The target was a phosphotyrosine protein phosphatase I domain-containing protein from Listeriaceae, possibly a single domain of it.

Target sequence: MKILFVCTGNTCRSPMAEKMLQWLKPDWEVTSAGLSAQAGAPMSVNSKAVLQEHGLPTYHVAKRVTAELVEAADKVFVMTEQHRQALLSQFPNRKTELLSPNGFDVGDPYGGSMADYEYTFGELEEMIERRFL

Starting minibinder, 94 residues: QRRRRGGYPEWLSEDYGSPEFREFMRQVEELLGQEEFAEIYRRLVRELRENLAAASPAEREEAIRDFFQMLYMAERAFQRRLRGEPPEDDYRRQ

In silico complex, binder last:
Amino acid sequence: MKILFVCTGNTCRSPMAEKMLQWLKPDWEVTSAGLSAQAGAPMSVNSKAVLQEHGLPTYHVAKRVTAELVEAADKVFVMTEQHRQALLSQFPNRKTELLSPNGFDVGDPYGGSMADYEYTFGELEEMIERRFL
Amino acid sequence: QRRRRGGYPEWLSEDYGSPEFREFMRQVEELLGQEEFAEIYRRLVRELRENLAAASPAEREEAIRDFFQMLYMAERAFQRRLRGEPPEDDYRRQ
Repeated sequence: MKILFVCTGNTCRSPMAEKMLQWLKPDWEVTSAGLSAQAGAPMSVNSKAVLQEHGLPTYHVAKRVTAELVEAADKVFVMTEQHRQALLSQFPNRKTELLSPNGFDVGDPYGGSMADYEYTFGELEEMIERRFL
Repeated sequence: QRRRRGGYPEWLSEDYGSPEFREFMRQVEELLGQEEFAEIYRRLVRELRENLAAASPAEREEAIRDFFQMLYMAERAFQRRLRGEPPEDDYRRQ
């Protein structure tokens, strides 16, 4: 399976989801991108710290969503309904879904504390478990 | 070795010369005879090469550590499948 996670910046939410799922599915091809990413930006310090705390890989360089990434993916998962609408407006496709199986947005921890990032990690973990496990 | 959240033993990132690391790499080498695993390995190597080309000196160690962590998980998952064992789920155990 080829999976693409999408958020805004590709520095906080989607890298954490990528590393979680790639760990759970080592034979899958899992990547992430941002709708407004600054290409080359590092993962946020707090996202990296949360991943380290959970023993997950931390190397990440932000990249922008492209038509090529969407086309290569078998499934695309977005963090919010606003992401879904923006992505489909720019890259029409039938493979994009909200990550939440119940339709809830994953909150943006940007500018928040470590506790905010740990809460977001827990949300992503629950959604990934329900979708893929 | 030691169980951790994420399932990575310390020798995987701390001592590439250890007996444990050498045995791990021997097991990887054996699995390369299996085309499905060889394809995963080639993808991981390609990604590592790309990451190292972009990485600063400080980032190179991180990229290398991530490569071996991903390779370790891939090797374990493939070995478990060959043995008919269920997928690894240690990440989420509490």

The site included a helix and loop carrying target Q22, W23, P26 and D27, a second loop carrying P57, T58 and Y59, and the acidic E125 and E129. The binder met it with helices 3 and 4 and loops near both termini. All structures and binding changes here came from computation, not from experiment. Each step mutated the parent, meaning the best binder design up to that point.

## Step 1: D89L

Computed binding stayed about level with D89L, and the parent was retained. This loop aspartate had no lasting contact, whereas leucine lay against target L24 and L133. The added hydrophobic contact brought no evident benefit.

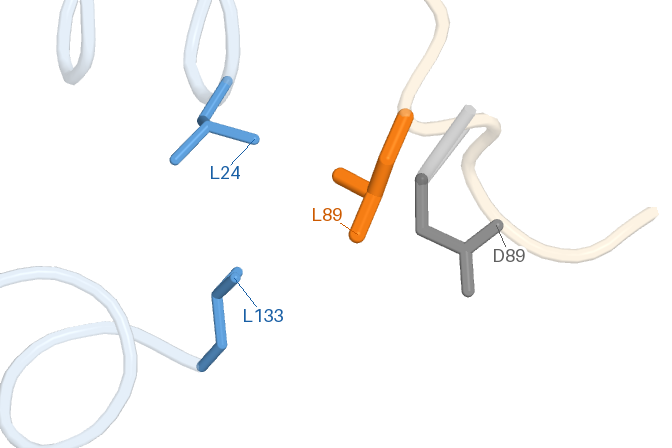
D89L beside target L24 and L133, with the old side chain gray, the new one orange and target residues blue. Each close-up shows one of several predicted models, with close polar atoms joined by dashes; only those that persist from model to model count as bonds in the text.

## Step 2: E62Q

E62Q gave a poorer predicted binder and was dropped. From helix 4, E62 had formed a salt bridge with target K48, hydrogen-bonded to T58 and rested against T58 and Y59. The variant could not be placed reliably. Glutamine has a similar shape, so the missing charge was the likely cause.

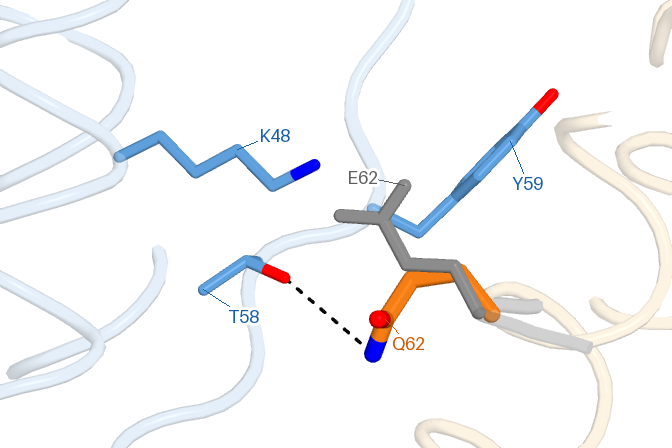
E62Q with target K48, T58 and Y59.

## Step 3: Q69I

With Q69I, computed binding went up, and the variant became the parent. Both side chains touched target P57 from helix 4, but nonpolar isoleucine probably suited the proline ring better. Elsewhere, binder R65 gained a hydrogen bond to target T58 and binder M70 met target Q22 and W23, while binder D66 lost its salt bridge to target K19.

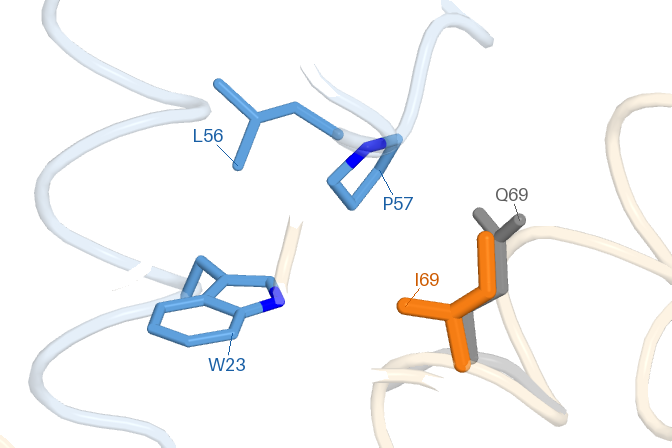
Q69I with target W23, L56 and P57.

## Step 4: D66G

D66G was predicted to destabilize the complex greatly and was rejected. D66, on helix 4, had lain against target P57 and hydrogen-bonded to the backbone of T58 and Y59. No dependable binding arrangement emerged with glycine, which lacks a side chain for those bonds and may also have loosened the helix.

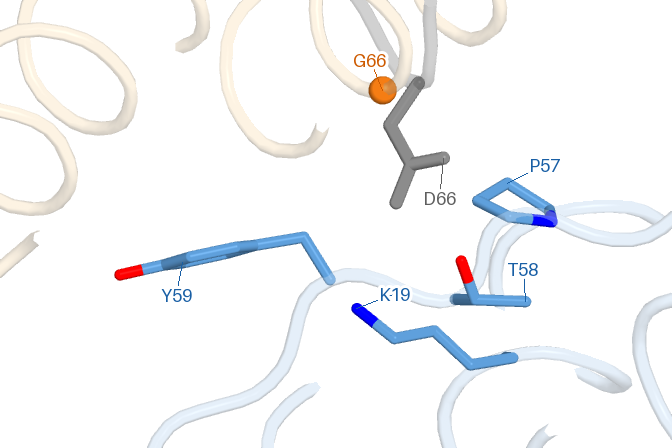
D66G with target K19, P57, T58 and Y59.

## Step 5: E88D

E88D scored about even with the parent and was not kept. The shorter loop side chain lost steady contact with target W23, while binder R5 gained a salt bridge to target E125. The lost contact may have been minor, or offset.

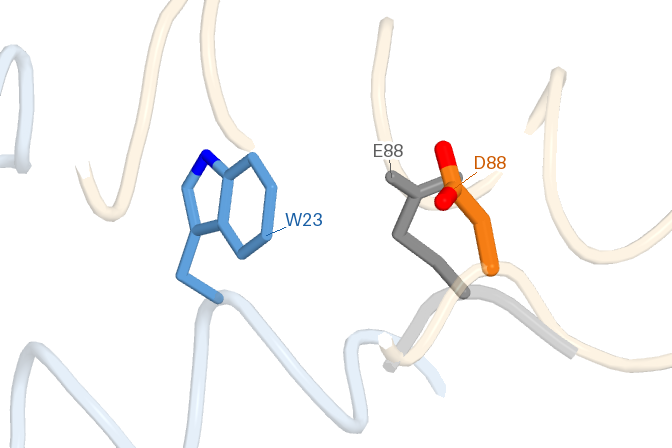
E88D beside target W23.

## Step 6: A63V

A63V produced a better predicted binder and was carried forward. Alanine on helix 4 already touched target Y59, and valine kept that partner. Its extra methyl groups plausibly fitted the ring more snugly, although binder N51 lost a backbone hydrogen bond to the same tyrosine.

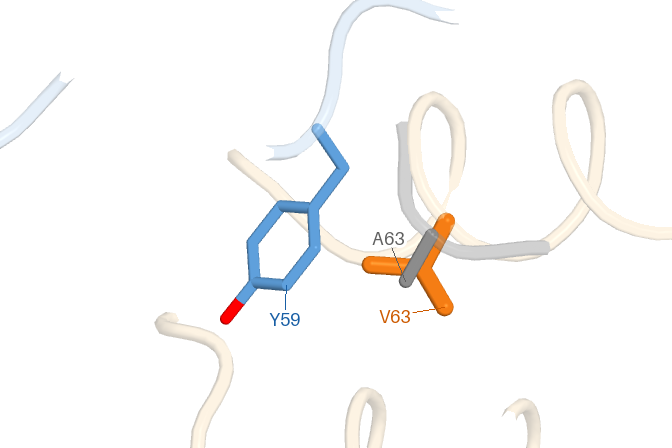
A63V beside target Y59.

## Step 7: A55M

Computed binding went down sharply with A55M, so alanine stayed. Both residues contacted target Y59 from the loop between helices 3 and 4. Methionine may have been too bulky there, though the contacts alone did not explain so large a loss.

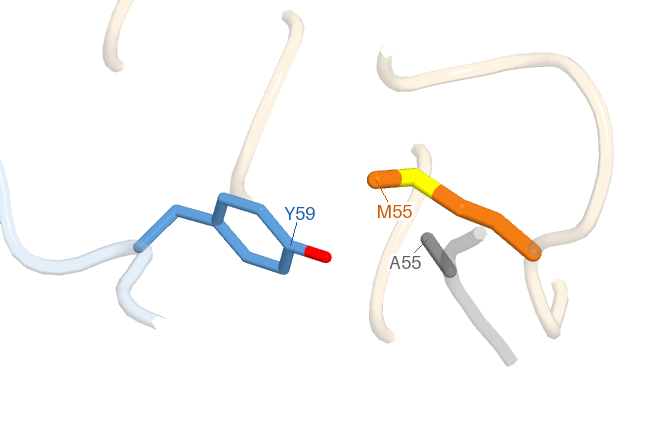
A55M beside target Y59.

## Step 8: Y91R

Y91R left predicted binding essentially unchanged and was set aside. The loop tyrosine had touched target M20, W23, L24, L56 and E125, while arginine found no stable partner. New salt bridges from binder R5 to target E125 and E129 may have compensated.

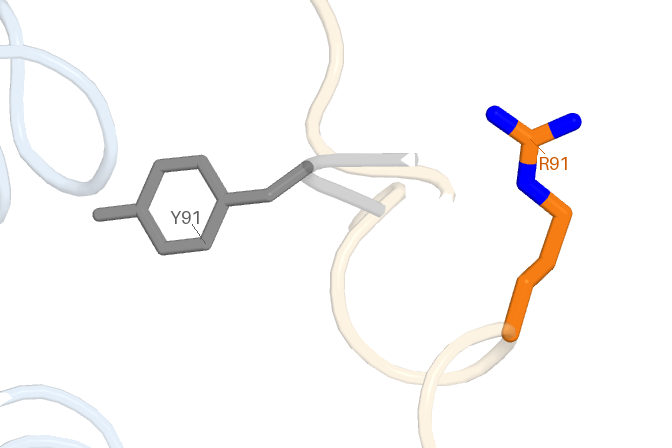
Y91R, with the old binder laid onto the new pose and no target residue near enough to draw.

## Step 9: Y91L

The Y91L variant scored alongside the parent, which was retained. Leucine kept contact with target M20, L24 and E125 but not W23 or L56. Together with the arginine result, this suggested that the aromatic ring contributed little despite its broad contact.

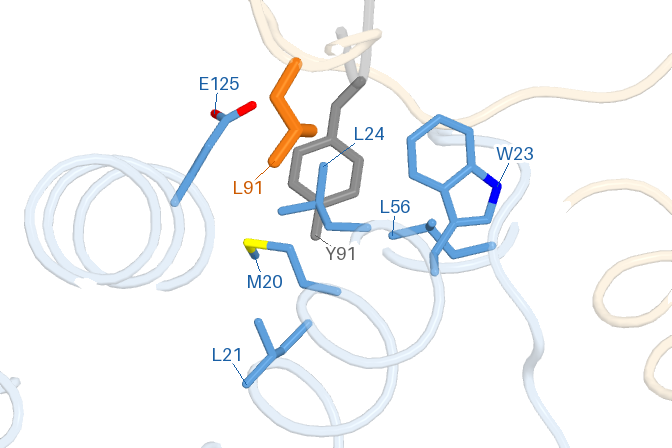
Y91L with target M20, L21, W23, L24, L56 and E125.

## Step 10: I40V and M70I

The variant carrying I40V and M70I was expected to be a stronger binder and became the parent. On helix 3, V40 still touched target D27. On helix 4, I70 kept target Q22, P26 and P57 but gave up W23. Backbone hydrogen bonds appeared between binder G7 and target W23, and between binder R43 and target D27. The helices may have seated better, but neither mutation could be credited alone.

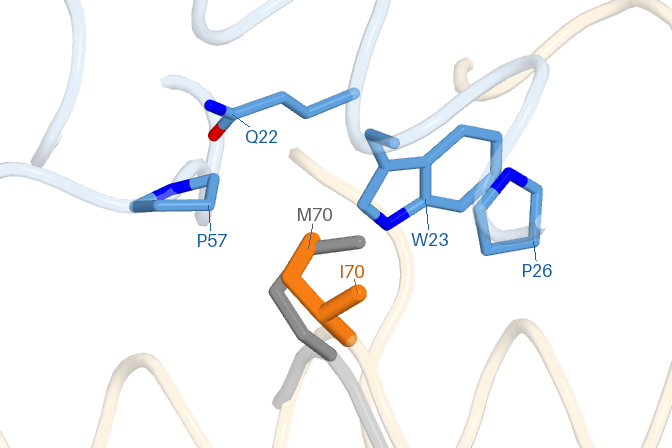
M70I with target Q22, W23, P26 and P57.

## Step 11: R92H

R92H made no appreciable difference to computed binding and was not adopted. Histidine lost the loop arginine's salt bridge to target E129. Binder R5 paired with that glutamate instead, perhaps covering the loss.

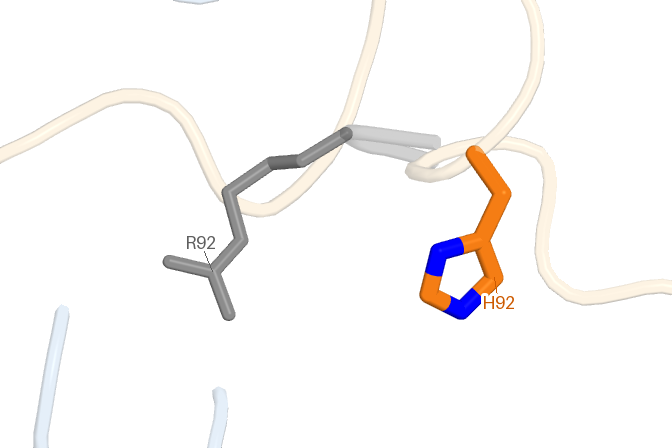
R92H, with the old binder laid onto the new pose and no target residue within drawing range.

## Step 12: A54M

Predicted binding held steady with A54M, and the parent stood. At the end of helix 3, alanine and methionine alike only grazed target Y59, so the longer side chain apparently added nothing useful.

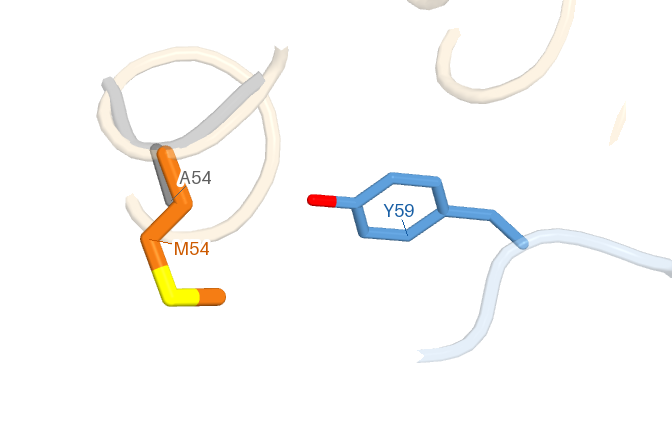
A54M beside target Y59.

## Step 13: A55W and R92H

Together, A55W and R92H scored far below the parent and were discarded. A55 had touched target Y59 and R92 had paired with target E129, but the variant's placement was uncertain. Since R92H alone had been neutral, the large tryptophan was the probable cause, in line with A55M.

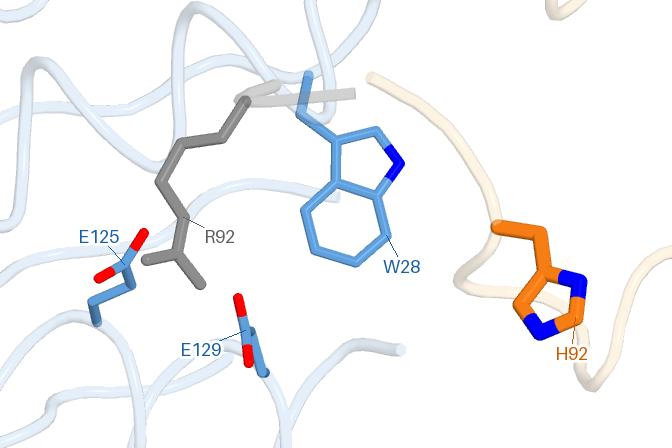
R92H with target W28, E125 and E129, the variant laid onto the parent's pose.

## Step 14: D89W

D89W was predicted neither to stabilize nor to destabilize the complex appreciably, and was left out. Aspartate had only brushed target L24 and L133, whereas tryptophan lay against both and K25. As with leucine, more contact from this loop did not improve the prediction.

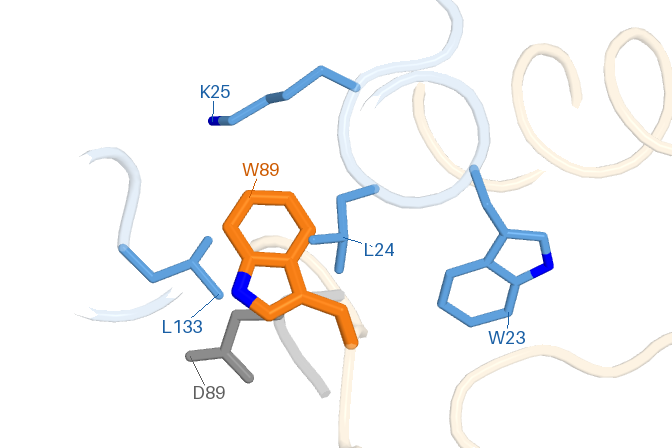
D89W with target W23, L24, K25 and L133.

## Step 15: V63W

V63W yielded a much poorer predicted binder, so valine remained. Tryptophan still met target Y59, but binder A55 lost contact with that residue, and binder R43 lost its hydrogen bond to the target P26 backbone. The space seemed to suit valine better than alanine, yet be too tight for an indole ring.

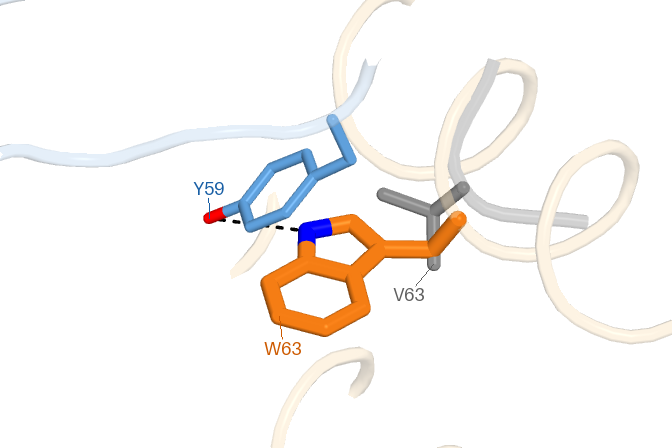
V63W beside target Y59.

## Step 16: R43K

Computed binding went down with R43K, which was rejected. From helix 3, arginine had hydrogen-bonded to the backbone of target P26, D27 and W28. Lysine kept only the W28 bond, along with contact to target E29. Its single amino group probably could not span the loop as the broad guanidinium group had.

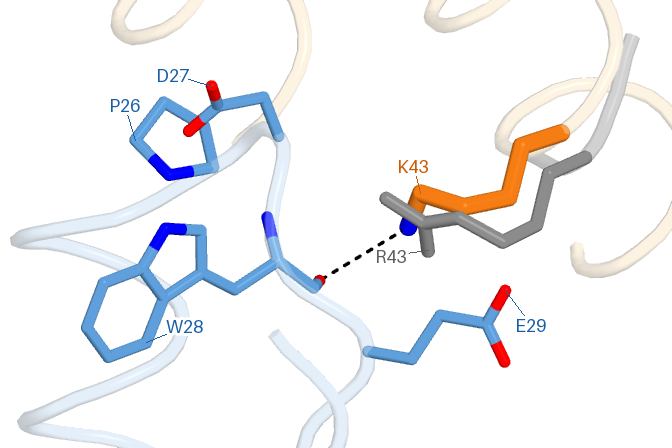
R43K with target P26, D27, W28 and E29.

## Step 17: D66Y and E88Q

Combining D66Y with E88Q gave what was expected to be a far weaker binder, and neither was kept. The complex could not be modelled with confidence. D66 had bonded to the backbone of target T58 and Y59, while E88 only skimmed target W23. Earlier steps pointed toward the loss of D66, though neither mutation was tested alone.

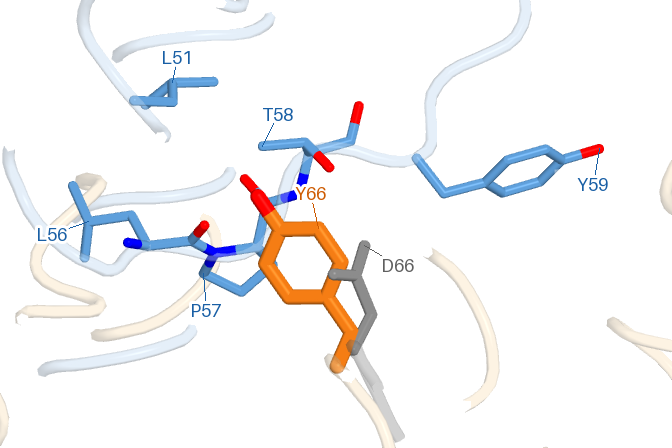
D66Y with target L51, L56, P57, T58 and Y59, the variant laid onto the parent's pose.

## Step 18: D66V and Y91F

The pair D66V and Y91F scored far below the parent and was dropped. No trustworthy pose was found. Y91 had touched target L24 and E125, but that position had tolerated larger changes. Valine cannot make aspartate's hydrogen bonds to the target backbone, so D66V was the likelier cause, although it was not isolated.

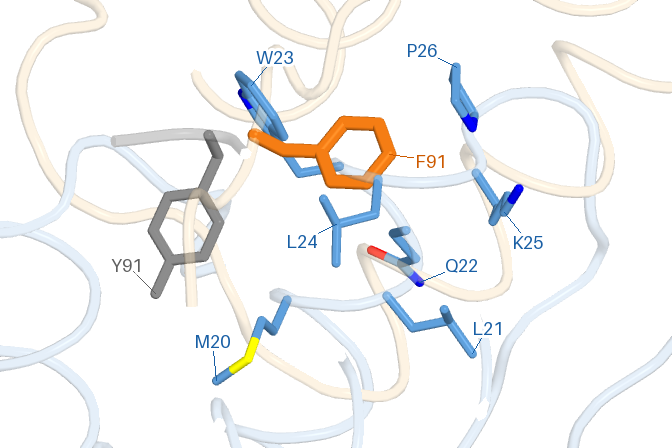
Y91F with target M20 through P26, the variant laid onto the parent's pose.

## The resulting design

The best design carried I40V, A63V, Q69I and M70I. It was a far better predicted binder than the start, with a confidently modelled interface.

Final sequence: QRRRRGGYPEWLSEDYGSPEFREFMRQVEELLGQEEFAEVYRRLVRELRENLAAASPAEREEVIRDFFIILYMAERAFQRRLRGEPPEDDYRRQ

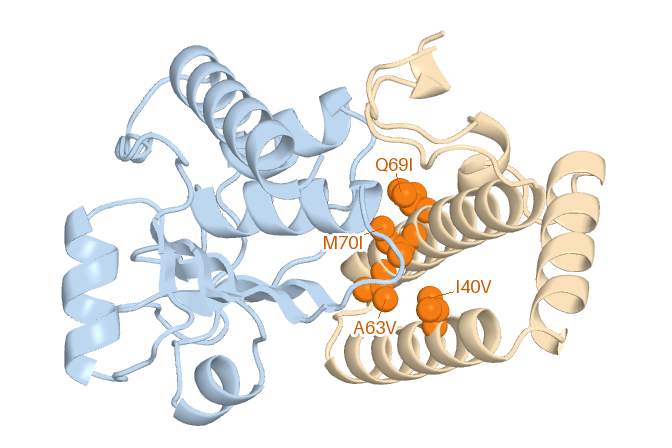
The whole final complex, with the target pale blue, the binder pale orange and side chains that differ from the start as orange spheres.

The predictions favored an interface carried by binder helices 3 and 4. Its polar anchors were arginine at 43 for the backbone of target P26 to W28, glutamate at 62 for target K48, and aspartate at 66 for the backbone of target T58 and Y59. Around them, medium-sized branched hydrophobic residues fared best: valine at 63 against target Y59, isoleucine at 69 against target P57 and, as a pair, valine at 40 with isoleucine at 70.

Mutations in the binder's C-terminal loop, at 88, 89, 91 and 92, made little predicted difference on their own, whether they added or removed contacts. The predictions argued against bulky side chains at binder 55 or 63, beside target Y59, and against replacing the polar anchors, even as conservatively as R43K or E62Q.